User: The target is a DUF2019 domain-containing protein from Flavobacteriaceae: MHFENINQAKKELVEAILIQHKALLEDDDKTQENSINRAFKIDEYITQNFDLKEMKDLLMYNDPGVKSWIANMLLPIYEDISLEILNNIYKQNIPFISMSARAMFCKWKNEPISFD

The starting antibody Fv, numbered sequentially along each chain, is: VH: QVQLVQSGAEVKKPGASVKVSCKASGYIFTSYDINWVRQAPRQGLEWMGMIDTRIGGTRYAQKFKDRVTMTRDTSTSTVYMELSSLRSEDTAVYYCAREPLFFGIGNLDYWGQGTLVTVSS VL: DIVMTQTPLSLSVTPGQPASISCRSSESLLSGDGLTYLYWYLHKPGQPPQLLIYLLSKRASGVPDRFSGSGSGTDFTLKISRVEAEDVGVYYCMQDILTPRTFGGGTKVEIK

The two are predicted to dock like this:
Amino acid sequence: MHFENINQAKKELVEAILIQHKALLEDDDKTQENSINRAFKIDEYITQNFDLKEMKDLLMYNDPGVKSWIANMLLPIYEDISLEILNNIYKQNIPFISMSARAMFCKWKNEPISFD
Amino acid sequence: QVQLVQSGAEVKKPGASVKVSCKASGYIFTSYDINWVRQAPRQGLEWMGMIDTRIGGTRYAQKFKDRVTMTRDTSTSTVYMELSSLRSEDTAVYYCAREPLFFGIGNLDYWGQGTLVTVSS
Amino acid sequence: DIVMTQTPLSLSVTPGQPASISCRSSESLLSGDGLTYLYWYLHKPGQPPQLLIYLLSKRASGVPDRFSGSGSGTDFTLKISRVEAEDVGVYYCMQDILTPRTFGGGTKVEIK
């Protein structure tokens, strides 16, 4: 796996996340599995090869699935805004995404997961 | 091919500690959480807690909170579960199990082979 | 903690016949997101547990379509439309709406 620059990697990460969400909502297990595995590989590549500060603009991406992924990714360097985003997404009651965002929030804070 | 390979069986005395390892292969280690579940003889499954392999954040069942510590080593793709102040009731097979980071898909989808811990005086 | 209660404790089933396992939770597993956080596992002799059903009714990868899950917010059923020899083991329901995750007591399925 190779990307010429972080902008190419960011675009392909976003695409993989969006495909995975659509596949999940449509019960397409094969596409969902393939696309989430691709998203994880791109995430790892970015983390190893680029400066994570350059991901900050994606915290404002107009999709809650992308926002929650990027917020989780950036918790170590943009803690306050990332936690605020995760909590806001939790309150939106979005299938699959909001429960995942709450879990990420609670894991980071080392608190028991509760959903209400 | 996803695999979770656990350390071997252990025999301990009451009051001792045990540290069980779980080595992952065949997937991106930091993209999945690891859960620990145990089964005492002739009993059901009991969830003990979990660790986020990426950031090291943990959550423990209240029953074990004061006695369990979960850690991970990303360089070896290995998770550890340490249970202290062992009692005879802690005799069980201890399993590690993988959980997808996002969206609750196939919750505990791959399990280790189990590690028998026997606590006897 | 959410208590998960399974019935029956054991089943003896003639090969090719259906089987049905009940699970009941002490609290609703239906979340505000519209999903029901109920899971089924099979623990075969000599093997680790394996995931069968997630989120109430979704079959895990590689699980045959003779397995189906259904239910309401507190009452759940796993059905095996035609039991085969490879289905022998102990079946557990699990909830993942609240920490700690909790399992039912198990239902042993045997071939008679």

Reply: Every structure and binding effect discussed here is computed rather than measured.

User: The first round makes VH I28->H, VH R59->K and VL G32->L. I28 rests on target F40 and K41, R59 lies against target K107, E111 and I113, and G32 grazes target N93. Tell me what this does to affinity.

Reply: Lowers it sharply, by prediction, so the start remains the working design. No reliable pose emerges, and the blame cannot be divided among the substitutions.

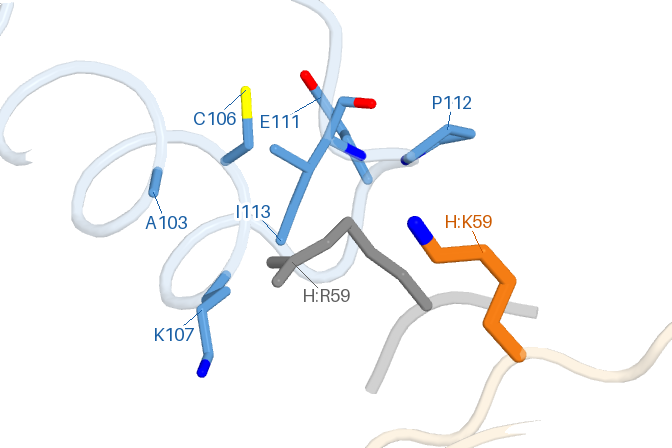
VH R59->K, with the old side chain gray, the new one orange, and target residues including K107, E111 and I113 blue. The close-ups each come from a single predicted structure, whose polar contacts are dashed; the discussion ignores those that don't recur across predictions.

User: Next come VH T58->L, VL D33->M and VL D96->F. T58 hydrogen-bonds to target N110, D33 contacts target P95, and D96 brushes target F115. Is this harmful or helpful to the complex?

Reply: Harmful, as modelled. VL M33 meets target N93, S98 and M99, and VL F96 packs against target F115, but VH L58 cannot keep the hydrogen bond. The added packing may not repay that loss.

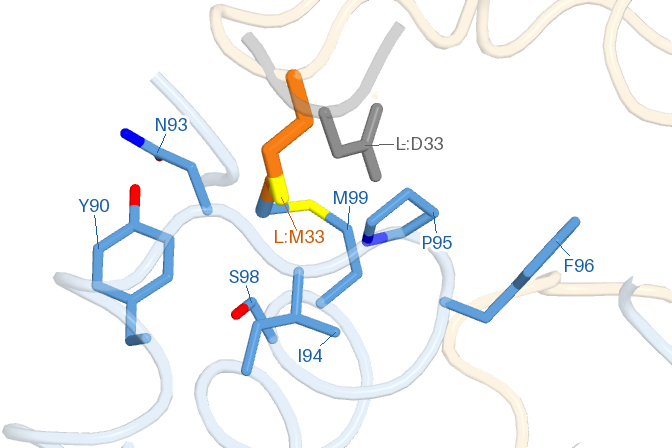
VL D33->M near target N93, P95, S98 and M99.

User: VH L101 sits against target F40, and VL Y37 against target M99. Does pairing VH L101->G with VL Y37->F reduce affinity?

Reply: Yes, predicted affinity falls steeply, and the binder cannot be placed with confidence. Glycine removes a hydrophobic side chain and may loosen CDR-H3, while phenylalanine drops a hydroxyl; either could matter.

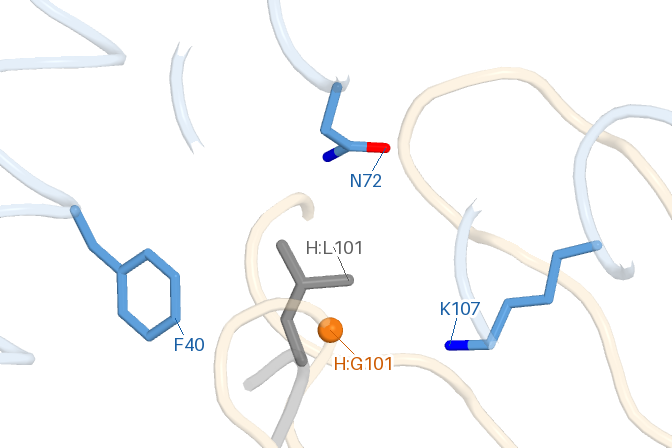
VH L101->G beside target F40, N72 and K107.

User: VH D33 forms a salt bridge with target K107, and VH F102 nestles among target F40, W69 and M104. Is VH D33->Y with F102->V an upgrade over the working design?

Reply: No, it's a large predicted downgrade, without a dependable pose. Tyrosine lacks the charge to pair with lysine, and valine is probably too short to replace the ring, though their effects aren't separated.

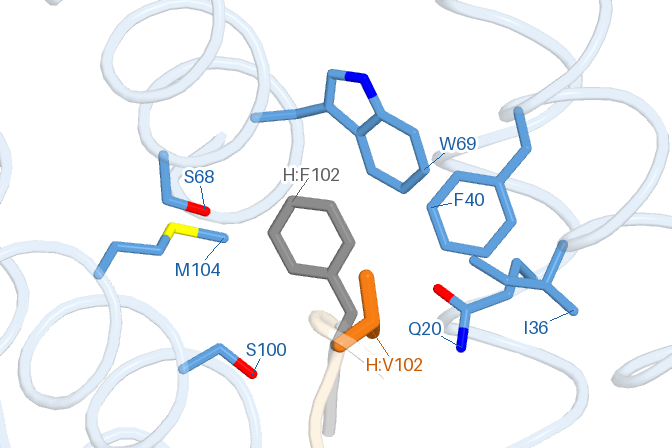
VH F102->V among target F40, W69 and M104.

User: VH M50 skims target K107, while VH R54 salt-bridges target D43 and leans on target M73. Tell me what VH M50->Q with R54->W does to affinity.

Reply: Lowers it greatly in the computation, leaving no trustworthy structure. Losing the charge opposite target D43 is a plausible cause, but the glutamine may contribute.

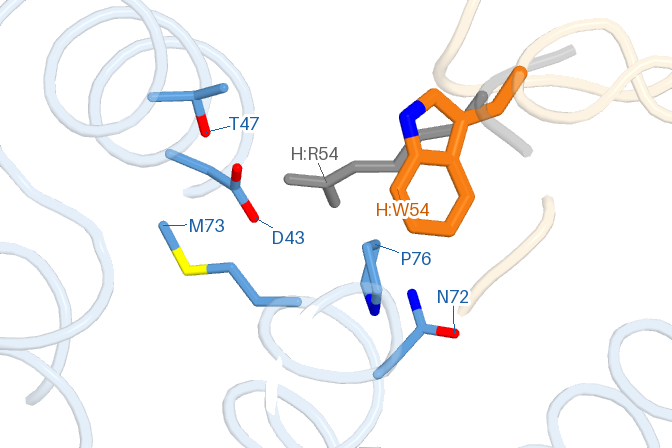
VH R54->W near target D43, T47 and M73.

User: Now take VH I105->L, VL K58->N and VL I97->L. The isoleucines lightly touch target L24 and F115 respectively, and K58 salt-bridges target D27. Harmful or helpful?

Reply: Very harmful, the prediction says. With no convincing pose, contacts cannot show whether the reshaped side chains or the missing charge are responsible.

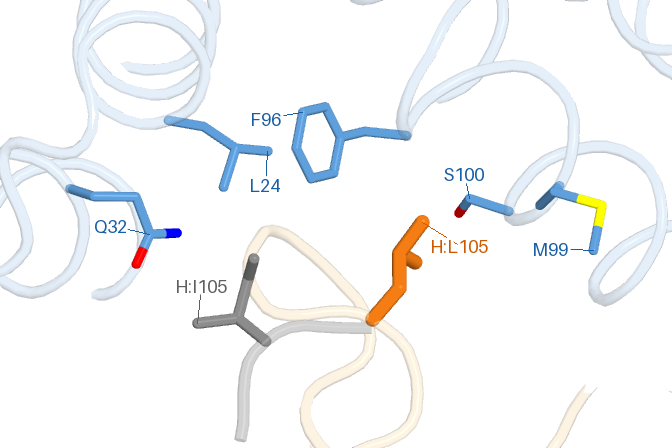
VH I105->L, laid onto the working design's pose, near target L24, M99 and S100.

User: VH I28 contacts target F40 and K41, and VH F103 is surrounded by target Q20, H21, L24, I36, F96, I97 and S100. Does VH I28->H with F103->W reduce affinity?

Reply: Yes, modelled affinity seems to decrease. VH H28 adds a hydrogen bond to target E44, and VH W103 bonds to target Q20 and, through its backbone, S100. However, packing against target H21 and I36 disappears, suggesting that the larger ring fits this pocket less well.

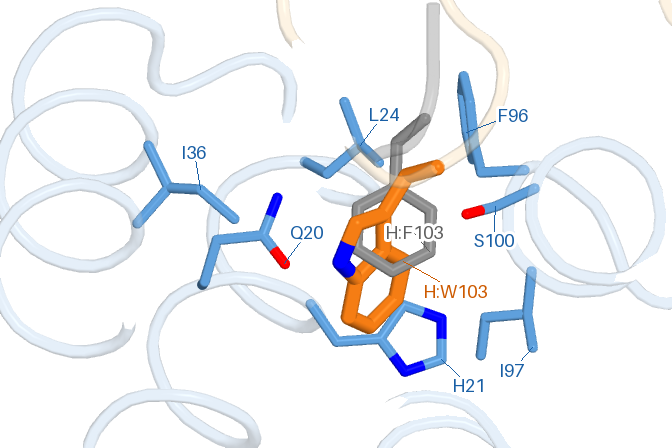
VH F103->W among target Q20, H21, L24, I36 and F96.

User: VH S31 rests on target F40, VL K58 pairs with target D27, and VL D96 grazes target F115. Are VH S31->G, VL K58->N and VL D96->A together an upgrade?

Reply: Yes, a large predicted upgrade, and all three enter the working design. The new residues themselves make little or no contact, and the salt bridge is gone. Elsewhere, VH M50 now packs against target I113, and VH I105 against target A103 and F115. Trimming side chains and removing an acid near target F115 may let the surfaces settle closer, although no single substitution can be credited.

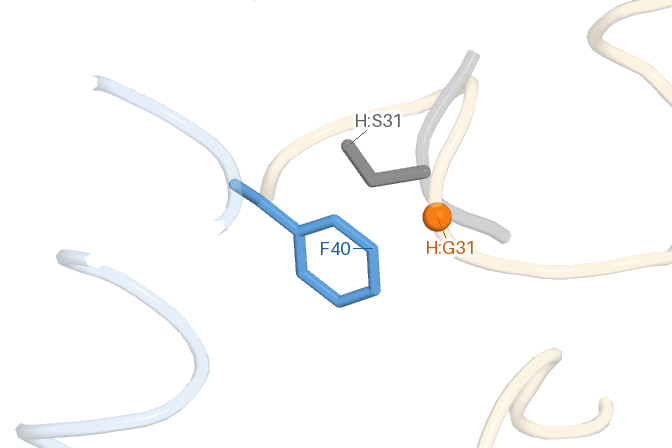
VH S31->G beside target F40.

User: VH G104 only brushes target M99, and VL L98 lies against target S114. Tell me what VH G104->L with VL L98->Q does to affinity.

Reply: Raises it, by prediction, so both carry forward. VH L104 reaches target L24 and F96, while VL Q98 keeps the contact with target S114. Leucine plausibly covers a hydrophobic patch, and glutamine may suit its polar neighbour.

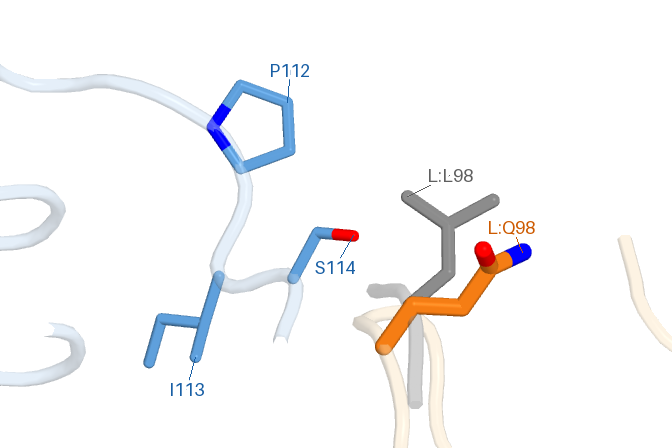
VL L98->Q beside target P112, I113 and S114.

User: VL G32 just reaches target N93. Is VL G32->N harmful or helpful to the complex?

Reply: Neither; it computes as roughly neutral, so glycine stays. The asparagine only skims target N93 and D116, probably too lightly to matter.

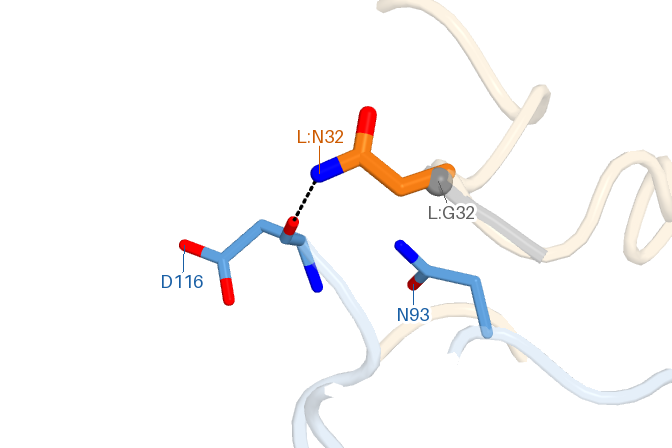
VL G32->N near target N93 and D116.

User: VH I55 currently packs against target K107 and W108. Does VH I55->Y reduce affinity?

Reply: No, predicted affinity seems to increase, and tyrosine joins the working design. It lies against target P76 and W108 and hydrogen-bonds to the backbone of target N72. A broad ring with a polar tip apparently suits this site, even though VH D52 loses its salt bridge to target K107.

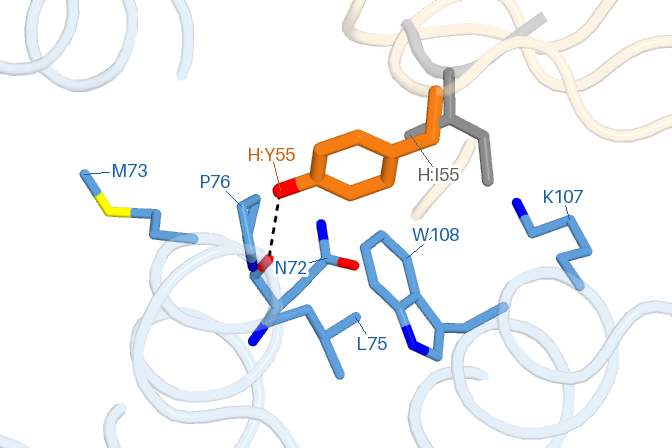
VH I55->Y among target N72, P76, K107 and W108.

User: VH G31 hardly touches target F40, and VH Y55 engages target N72, P76 and W108. Is VH G31->D with Y55->A an upgrade?

Reply: No, it's a modelled downgrade. VH D31 gains packing against target F40, but VH A55 makes no lasting contact, and VH R54 loses its bridge to target D43. Removing the ring likely costs something, though the new acid may share the blame.

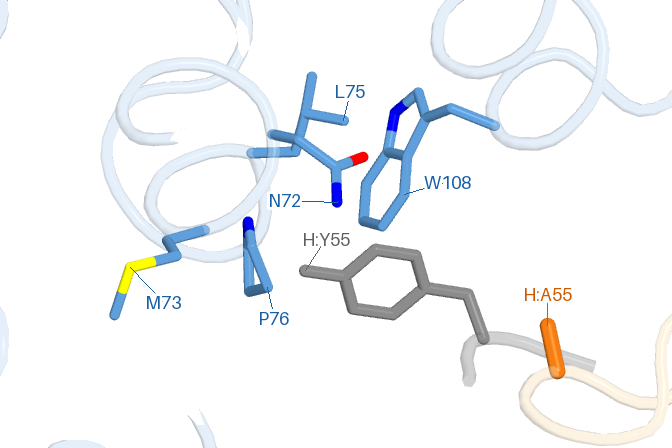
VH Y55->A near target N72, P76 and W108.

User: VH D52 still rests against target K107. Tell me what VH D52->E does to affinity.

Reply: Leaves it about unchanged in the prediction, so aspartate stays. Glutamate meets the same lysine without restoring the salt bridge, suggesting that extra length offers little.

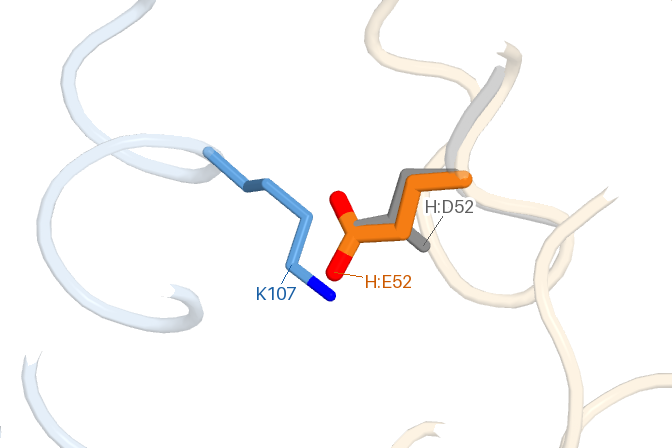
VH D52->E beside target K107.

User: Consider VH R54->W, VL L35->V and VL A96->W. R54 engages target D43 and M73, L35 covers target P95 and F96, and A96 grazes target F115. Harmful or helpful?

Reply: Strongly harmful, as computed. VL W96 packs against target I113 and F115, but VH W54 merely brushes target T47, and VL V35 has no stable contact. The lost salt bridge and leucine packing probably outweigh the gain. Both variants containing VH R54->W fare badly, though neither isolates it.

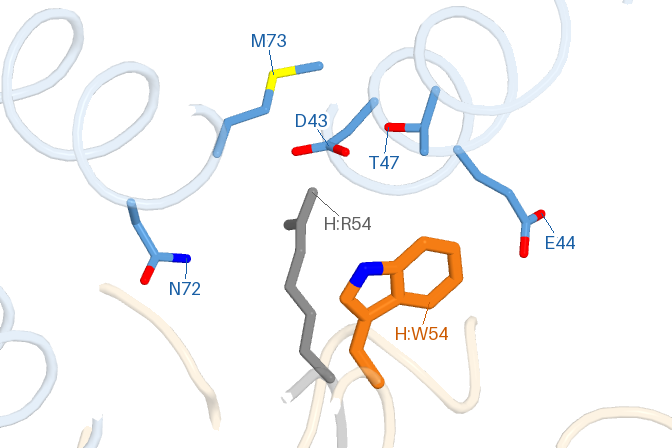
VH R54->W with target D43, E44, T47 and M73.

User: Which design ranks best overall?

Reply: The one carrying VH S31->G, I55->Y and G104->L with VL K58->N, D96->A and L98->Q, predicted to bind far better than the start: VH: QVQLVQSGAEVKKPGASVKVSCKASGYIFTGYDINWVRQAPRQGLEWMGMIDTRYGGTRYAQKFKDRVTMTRDTSTSTVYMELSSLRSEDTAVYYCAREPLFFLIGNLDYWGQGTLVTVSS VL: DIVMTQTPLSLSVTPGQPASISCRSSESLLSGDGLTYLYWYLHKPGQPPQLLIYLLSNRASGVPDRFSGSGSGTDFTLKISRVEAEDVGVYYCMQAIQTPRTFGGGTKVEIK

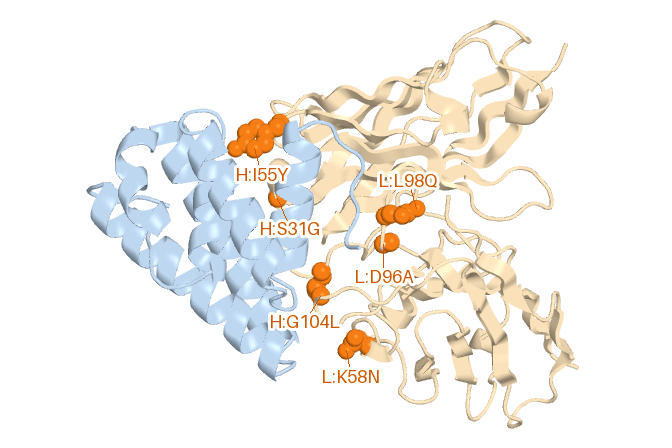
The whole final complex, with the target pale blue, the binder pale orange and side chains that differ from the start as orange spheres.

User: What does this target want from a binder?

Reply: The predictions favor a hydrophobic CDR-H3: VH L101 and F102 against target F40 and M104, VH F103 and L104 against target L24 and F96, and VH I105 against target A103 and F115. Around it, they favor complementary charges, with VH D33 facing target K107 and VH R54 facing target D43. Tyrosine at VH 55, offering both packing and a hydrogen bond, has the clearest individual support. VL L35 and Y37 cover target P95, F96 and M99, while VL I97 and T99 hydrogen-bond to the target backbone at F115 and I113.

Judging from grouped substitutions, the predictions also favor small residues at VH 31 and VL 96. They argue against shrinking the hydrophobic contacts, enlarging VH F103, or trading the charges at VH 33 and 54 for aromatic bulk.